Side-chain swaps in an antibody Fv against a bacterial HxlR-type helix-turn-helix protein

The target, a bacterial HTH hxlR-type domain-containing protein: MLNANCPSREILKRITSRWGVLVLIALSNETLRFSALRRKIGGVSEKMLAQTLQNLEEDGFIERIAYPVVPPHVEYKLTPLGKEAQEQVEGLALWLEENLHRIMEKRQQRAAS

The starting Fv: VH: EVQLVQSGAEVKKPGASVKVSCKASGYTFTDYFMHWVRQAPGQGLEWIGGIHPKTGKPVYRRKFQGRVTMTADTSTSTVYMELSSLRSEDTAVYYCARRFFFTPLNVWGQGTLVTVSS VL: DVQVTQSPSSLSASVGDRVTITCRSSQSVTYGDWQNGLSWYLHKPGKAPQLLIYEASDRASGVPDRFSGSGSGTDFTLTISSLQPEDFATYYCMQNLFGPLTFGQGTKVEIK

Structure prediction before any mutation:
């Protein structure tokens, strides 16, 4: 899981990827099983969500909780470190949603010139 | 189960204001955006704006800027939309609808008919 | 704003017919393999709009298999493989890649 030579750039890429962002935000206030998480995020394949969860678990941002029942029941939650990362990532995402109109105005002005 | 329940129908005169409520239940209110969409008689669906309860900061479609105010009350899990300086063209059914980040509007309120007549 | 235009504006069909509605956006609403920001809604008078298809081709929970979506970029299609009595409604496409969210003008599907 941990690679002593993993640069901060690789961790940054994982938590700022589209699915990394969305998984972190979706777990901000909830512990969710795979299917509920997939429904909340929307538009993610099972393969891509599984890979994203594996990466975030490897980096210590989420915890996978396996319940000893039949059929198997697995849930995911943020670790304390994951919560810290989620707050930074959600802050940026919210800022973008709130300020997109300002960004699009600047793009239109440049395109017209 | 996820529900959005809106306030009842309103009849207003031109120049007045209307405030429509949308009460959410069955989910974590601060995790999702709340948007407002309207449909005037014989017209299509029109997005008005949205707000995220976590920040309380709205984004409005330019057409409505200056006439619309959206607020969120996290203690009651309720979003409000107030539209001022009403005109007959504002007669419509107003819907609240929720979405996550980058998703479409997947849960809708039942709609609130606002009629503006002299 | 990204314009979204539907065709046709209305159509008449019989129960059991295959119905196809198209949606064209003024610029691509597909961003690589990240997002295909086109959705389809069903809307009946007196009821809230109902999400049918999101991400161009993914069926929303509880939506019957006869509804399917396809397309990418600027051109999208909703298909109803065998029209049922409850499918007579107005259908809207919507793009959600860019702000503001924009809807097509609607396609009314009427019983022949």
């Amino acid at each position: 899981m941990l690679n002593a030579n993993c640069p901060s750039r690789e961790i940054l890429k994982r938590i700022t990827s589209r699915w990394g962002v969305l998984v972190l935000i979706a777990l901000s206030n909830e512990t969710l099983r795979f299917s509920a998480l997939r429904r909340k995020i929307g538009g993610v394949s099972e393969k891509m969500l599984a890979q994203t969860l594996q990466n975030l678990e490897e980096d210590g941002f989420i915890e996978r909780i396996a319940y000893p029942v039949v059929p198997p029941h697995v849930e995911y939650k943020l670790t304390p470190l994951g919560k810290e990362a989620q707050e930074q990532v959600e802050g940026l995402a919210l800022w973008l949603e709130e300020n997109l109109h300002r960004i699009m105005e600047k793009r239109q002005q440049r395109a017209a010139s | 189960e996820v529900q959005l329940v809106q306030s009842g129908a309103e009849v207003k005169k031109p120049g007045a204001s209307v405030k429509v409520s949308c009460k959410a239940s069955g989910y974590t209110f601060t995790d999702y955006f709340m948007h407002w969409v309207r449909q005037a008689p014989g017209q299509g669906l029109e997005w008005i704006g949205g707000i995220h309860p976590k920040t309380g900061k709205p984004v409005y479609r330019r057409k409505f800027q200056g006439r619309v105010t959206m607020t969120a009350d996290t203690s009651t899990s309720t979003v409000y939309m107030e539209l001022s300086s009403l005109r007959s063209e504002d007669t419509a059914v107003y819907y609240c609808a929720r979405r996550f980040f980058f998703t479409p509007l997947n849960v809708w309120g039942q709609g609130t008919l606002v009629t503006v007549s002299s | 704003d990204v314009q979204v235009t539907q065709s046709p504006s209305s159509l008449s069909a019989s129960v059991g017919d295959r119905v196809t509605i198209t949606c064209r956006s003024s610029q691509s609403v597909t961003y690589g393999d990240w997002q295909n920001g086109l959705s389809w809604y069903l809307h009946k008078p007196g009821k809230a709009p109902q999400l049918l298809i999101y991400e161009a081709s993914d069926r929303a929970s509880g939506v019957p298999d006869r509804f399917s979506g396809s397309g990418s970029g600027t051109d999208f299609t909703l298909t109803i493989s065998s029209l049922q009595p409850e499918d007579f409604a107005t259908y809207y496409c919507m793009q959600n890649l860019f702000g503001p969210l924009t809807f097509g003008q609607g396609t009314k599907v009427e019983i022949k």

Residues are numbered sequentially along each chain, not by an antibody scheme. Binder residues carry a VH or VL label, and unlabelled residues are the target's. All the structures and effects on binding described here were computed rather than measured.

The site was mostly helical. Hydrophobic L22, I25, A26, I41, A93 and L94 lay among acidic E90, E97 and E98 and basic R18 and K40. In the starting model, CDR-H3 laid VH F100, VH F101 and VH F102 on the hydrophobic surface. CDR-H1 met N29 and K40, CDR-H2 followed the helix from E90 to E98, and CDR-L1 reached S17 and R18.

Round 1 combined VH Y32→W, VH H52→V and VH F102→N, whose original side chains rested on K40, L94 and L22, respectively. Predicted binding was reduced, and the starting design remained the running best. The tryptophan still lay against K40, but the valine and asparagine only grazed the target. Poorer cover of the two leucines was a plausible cause.

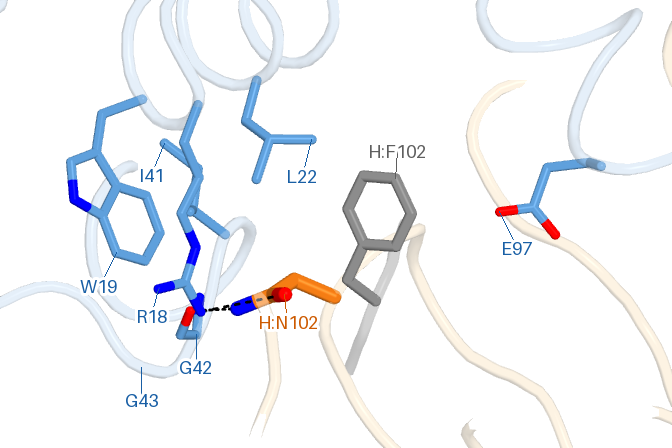
VH F102→N near R18, L22, I41 and G42, with the old side chain in gray, the new one in orange and target residues in blue. Only one of the repeated predictions is pictured each time, with dashes for its possible hydrogen bonds; the text goes by what most predictions agree on, which may be fewer bonds.

Round 2 tried VH K54→R, VH P58→A and VH R99→G. The lysine had paired with E90 and leaned on L94, the proline had no steady contact, and the arginine had formed a salt bridge with E97. The swaps were predicted to destabilize the complex severely and were dropped. The Fv could not be placed reliably, leaving no new contacts to inspect. Disturbed charge pairing along the acidic helix may have contributed.

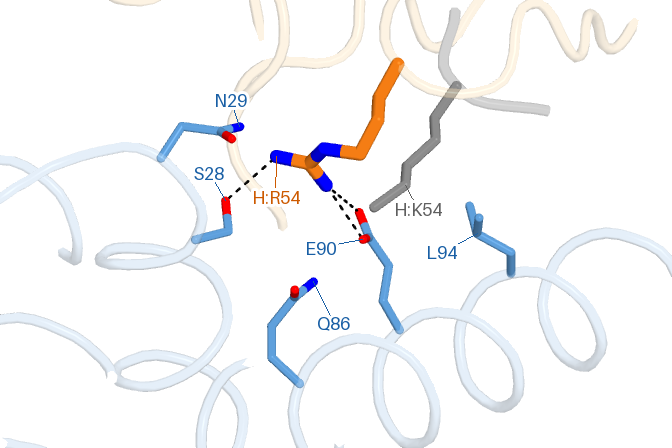
VH K54→R with N29, E90 and L94.

Round 3 made VH T55→S in CDR-H2, with VL F98→G and VL G99→A in CDR-L3. The threonine had touched L94 and hydrogen-bonded to E98, the phenylalanine had no steady partner, and the glycine just brushed L100. The modelled interaction got stronger, and all three swaps were carried forward. The serine kept the E98 bond, the new glycine skimmed L100 and M104, and the alanine settled against L100 and H101. Elsewhere, VH F101 reached E90, while VH F102 gained contact with L96 and a backbone hydrogen bond to E97. The reshaped CDR-L3 may have let both CDR3 loops sit better against the helix.

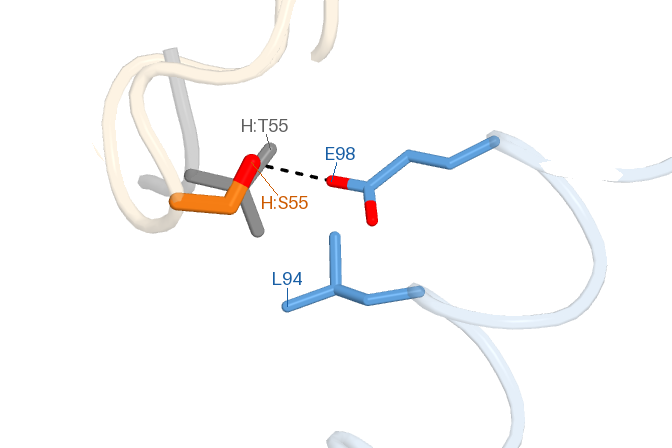
VH T55→S beside L94 and E98.

In round 4 the swaps were VH D31→I, VH V59→K and VH F100→W. The aspartate, though close to acidic E30, had hydrogen-bonded to S28 and N29 and formed a salt bridge with K40. The valine had rested on E98, and the phenylalanine on I25, A26, K40 and I41. This set was predicted to diminish binding greatly and was discarded. The lysine bonded to the E98 backbone and the tryptophan still covered the hydrophobic patch, but the isoleucine made only glancing contact. VH T28, VH K54 and VH K57 also lost packing. Removing a polar anchor while enlarging a ring may have shifted the heavy-chain loops.

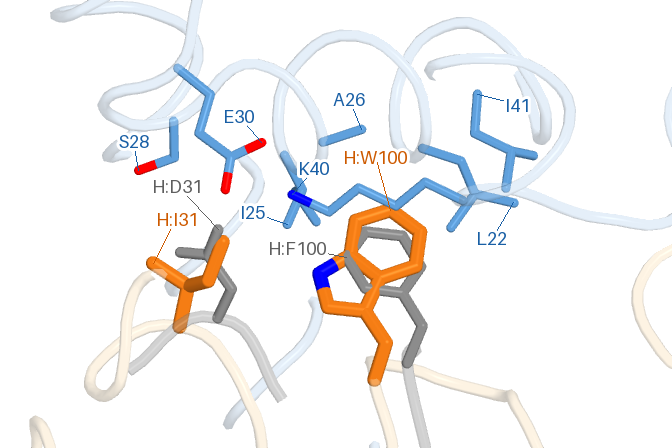
VH F100→W and VH D31→I with L22, I25, A26, S28, E30, K40 and I41.

Round 5 paired VH Y32→S with VH F102→V. The tyrosine had lain against K40, and the phenylalanine against L22, L96 and E97. Predicted binding was sharply reduced, so the running best stood. No dependable bound arrangement emerged. Both swaps replaced an aromatic ring with something small, which probably left too little surface for packing.

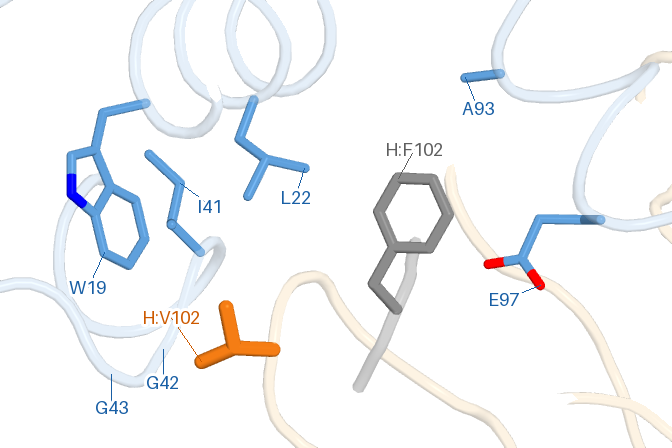
VH F102→V overlaid on the running best's pose, near L22, I41, A93 and E97.

Round 6 introduced VH F101→Y and VL L97→G. The phenylalanine had sat among I25, E90, A93, L94 and E97, whereas the leucine only skimmed L100, M104 and R107. The pair was predicted to boost binding and entered the running best. The tyrosine kept the ring's contacts and added a hydrogen bond to E90. The glycine grazed L100, and VH D31 lost its bond to S28. A hydroxyl suits a hydrophobic patch edged by a carboxylate, making the tyrosine an attractive explanation, although it was not tested alone.

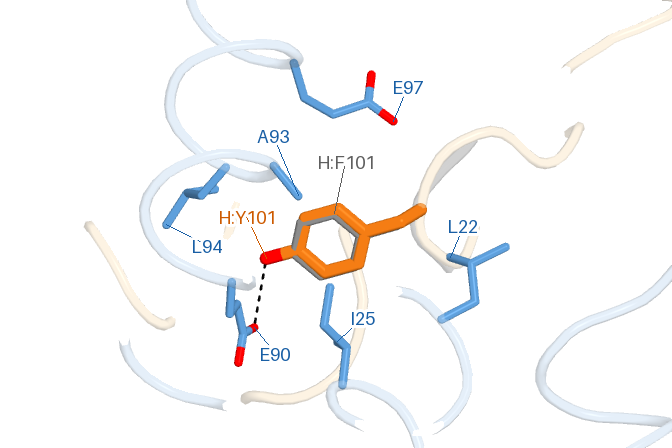
VH F101→Y among I25, E90, A93, L94 and E97.

Round 7 brought VH V59→Y, VH R99→Q and VL Q35→G. The valine had contacted E98 and H101, the arginine had paired with E97, and the light-chain glutamine had lightly touched R18. Predicted binding was essentially unchanged, and the swaps were not kept. The new tyrosine and glycine made only marginal contact, the salt bridge disappeared, and VH Y101 and VH F102 lost some packing. The contacts did not explain why these losses cost so little.

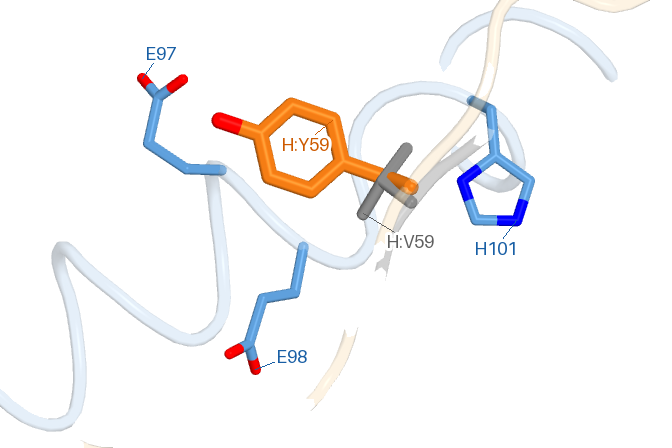
VH V59→Y near E97, E98 and H101.

Round 8 tested VH R99→G and VL A99→G, replacing the arginine that paired with E97 and the alanine that lay on L100 and H101. The modelled interaction got weaker, and neither swap was retained. The heavy-chain glycine had no steady contact and the light-chain glycine only brushed the helix, although VH S55 picked up L94. The missing charge, the missing methyl group or looser loops could each have been responsible.

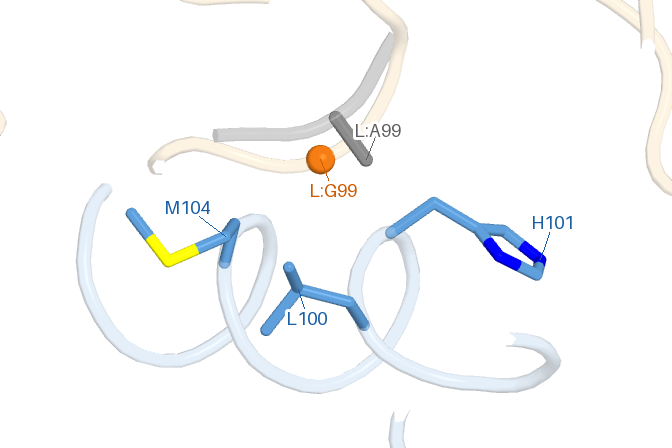
VL A99→G beside L100, H101 and M104.

Round 9 combined VH D31→S, VH Y101→M and VL Y54→N. The aspartate had engaged N29 and K40, and the heavy-chain tyrosine had bonded to E90 from its hydrophobic seat. The light-chain tyrosine, a framework residue, had covered G42 and G43 and bonded to the G43 backbone. Together the swaps were predicted to diminish binding, and they were set aside. Serine offered K40 a hydrogen bond in place of a salt bridge, methionine kept hydrophobic contact but lost E90, and asparagine scarcely reached the glycines. The cost may have been spread over these polar interactions.

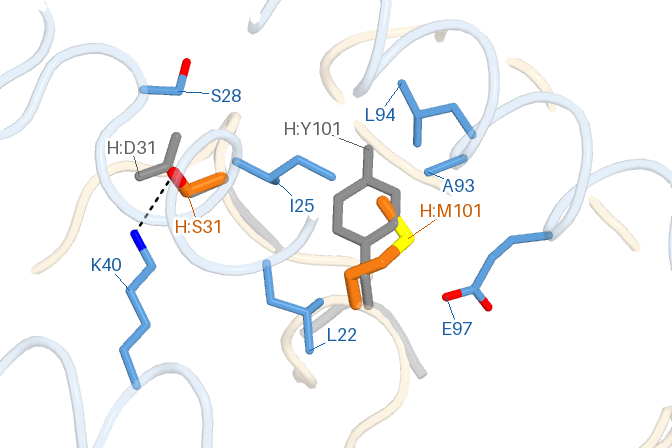
VH Y101→M and VH D31→S with L22, I25, K40, A93, L94 and E97.

Round 10 joined VH M34→I to VH V59→Y and VL Q35→G. The methionine had no steady target contact, the valine had touched E98 and H101, and the glutamine had grazed R18. This combination was predicted to stabilize the complex and became the running best. The tyrosine lay against E98, the isoleucine found no steady partner, the glycine still grazed R18, and VL W34 lost a backbone hydrogen bond to R18. These contacts offered no clear reason for the gain. Comparison with round 7 suggested that keeping VH R99, an indirect effect of VH I34 on CDR-H1, or both made the difference.

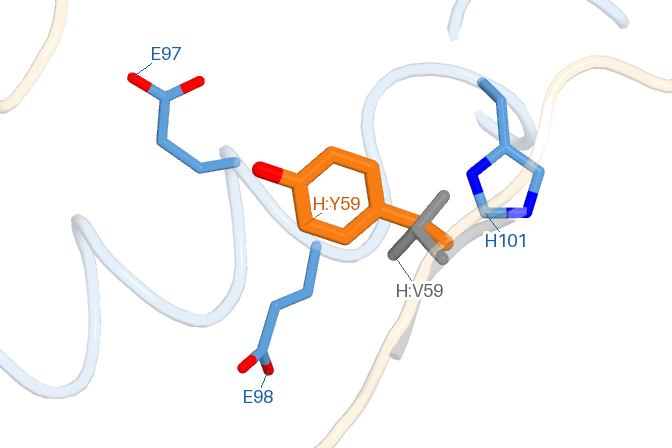
VH V59→Y alongside E97, E98 and H101.

Round 11 tried VH T28→Y, VH Y101→H and VL A99→F. The threonine had hydrogen-bonded to E30, the tyrosine had spanned I25 and the E90 to E97 stretch, and the alanine had met L100 and H101. Predicted binding was reduced, leaving the running best in place. The new tyrosine rested on N29 and E30. Histidine bonded to E97 but gave up E90 and A93, phenylalanine traded H101 for E97, and VH F100 lost L22. The shorter histidine and the bulkier CDR-L3 may both have fitted the helix less well.

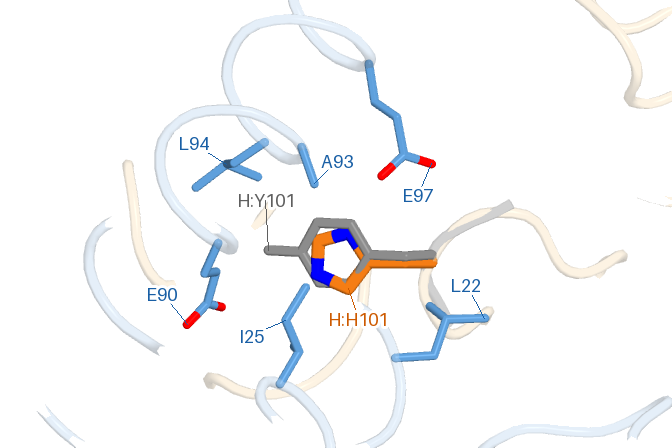
VH Y101→H with I25, E90, A93, L94 and E97.

Round 12 made VH F33→P, VH F102→R and VL D33→I. The first phenylalanine had covered L94 and E97, the second had lain on A93, L96 and E97, and the aspartate had a backbone hydrogen bond with R18. The modelled interaction got far weaker, and the set was dropped. The model gave no trustworthy placement. Proline may have distorted CDR-H1, and arginine would have brought a charge onto a largely hydrophobic surface.

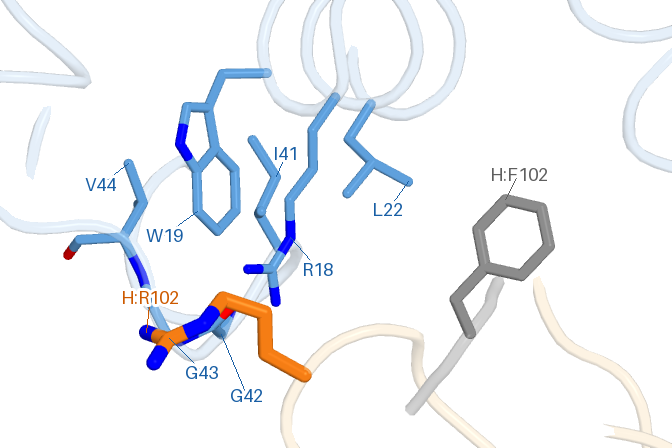
VH F102→R overlaid on the running best's pose, near R18, W19, L22 and I41.

Round 13 consisted of VH P58→A, VH Y59→V and VH R99→G. The proline had no steady partner, the tyrosine had rested on E98, and the arginine had paired with E97. The swaps were predicted to destabilize the complex and were not adopted. Valine still reached E98, while alanine and glycine made no steady contact. The salt bridge was the obvious loss, but round 7 had lost it without a net penalty, so glycine's flexibility or the accompanying swaps may also have mattered.

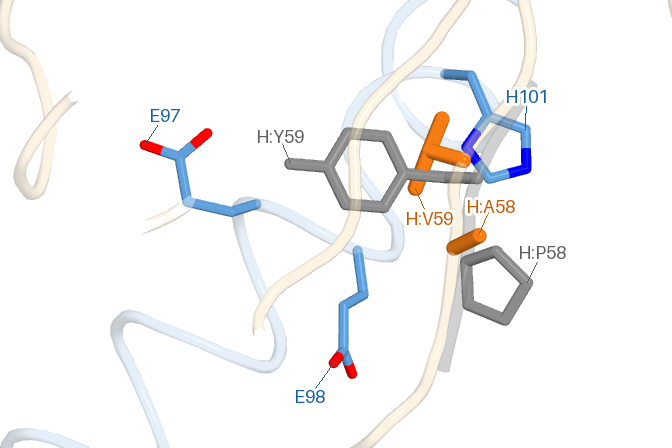
VH Y59→V and VH P58→A with E97, E98 and H101.

Round 14 tested VH T28→D, VH F100→E and VH Y101→A. The threonine had bonded to E30, the phenylalanine had covered L22, I25, A26, K40 and I41, and the tyrosine had filled the adjoining patch while bonding to E90. Predicted binding was greatly reduced, and the swaps were discarded. With no reliable pose, the reasons could only be inferred: two central rings were gone, and the new carboxylates would have faced E30 and a mostly hydrophobic patch.

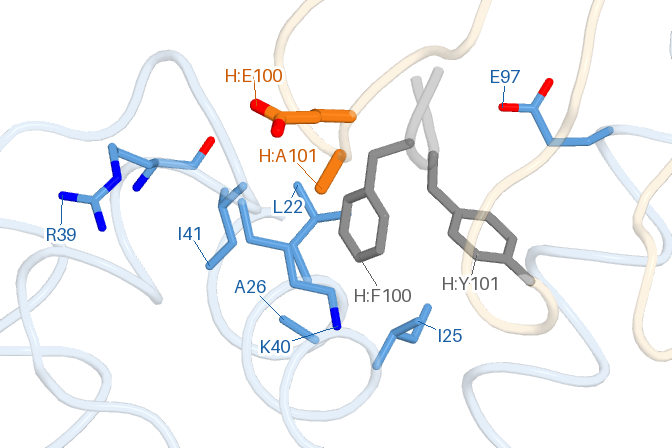
VH Y101→A and VH F100→E overlaid on the running best's pose, with L22, I25, A26, K40, I41 and E97.

The overall best was the round 10 design, whose predicted binding was greatly improved over the start. It carried VH M34→I, VH T55→S, VH V59→Y, VH F101→Y, VL Q35→G, VL L97→G, VL F98→G and VL G99→A.

Its sequence: VH: EVQLVQSGAEVKKPGASVKVSCKASGYTFTDYFIHWVRQAPGQGLEWIGGIHPKSGKPYYRRKFQGRVTMTADTSTSTVYMELSSLRSEDTAVYYCARRFYFTPLNVWGQGTLVTVSS VL: DVQVTQSPSSLSASVGDRVTITCRSSQSVTYGDWGNGLSWYLHKPGKAPQLLIYEASDRASGVPDRFSGSGSGTDFTLTISSLQPEDFATYYCMQNGGAPLTFGQGTKVEIK

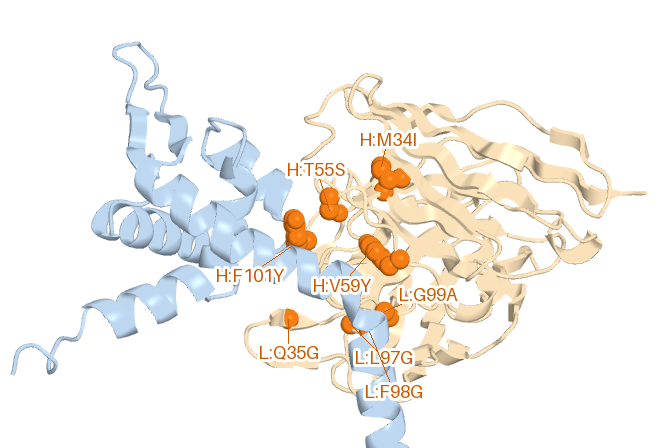
The whole final complex, with the target in pale blue, the binder in pale orange and side chains that differ from the start as orange spheres.

Because the swaps always came in groups, preferences at single positions remained inferences. The predictions favored an aromatic CDR-H3 at the centre: VH F100 over L22, I25, A26 and I41, VH Y101 among I25, A93 and L94 with a bond to E90, and VH F102 against A93 and L96. The rings of VH Y32, VH F33 and VH H52 supported it at K40 and L94. Around this core, the favored designs had polar partners for the target's charges, namely VH D31 for K40, VH R99 for E97 and VH S55 for E98. On the light chain they kept VL Y54 at G43 and used small CDR-L3 residues, with VL A99 against L100 and H101. The predictions disfavored sets that shrank the central rings or put a charge in their place, removed the VH D31 carboxylate, or cut VH R99 back to glycine.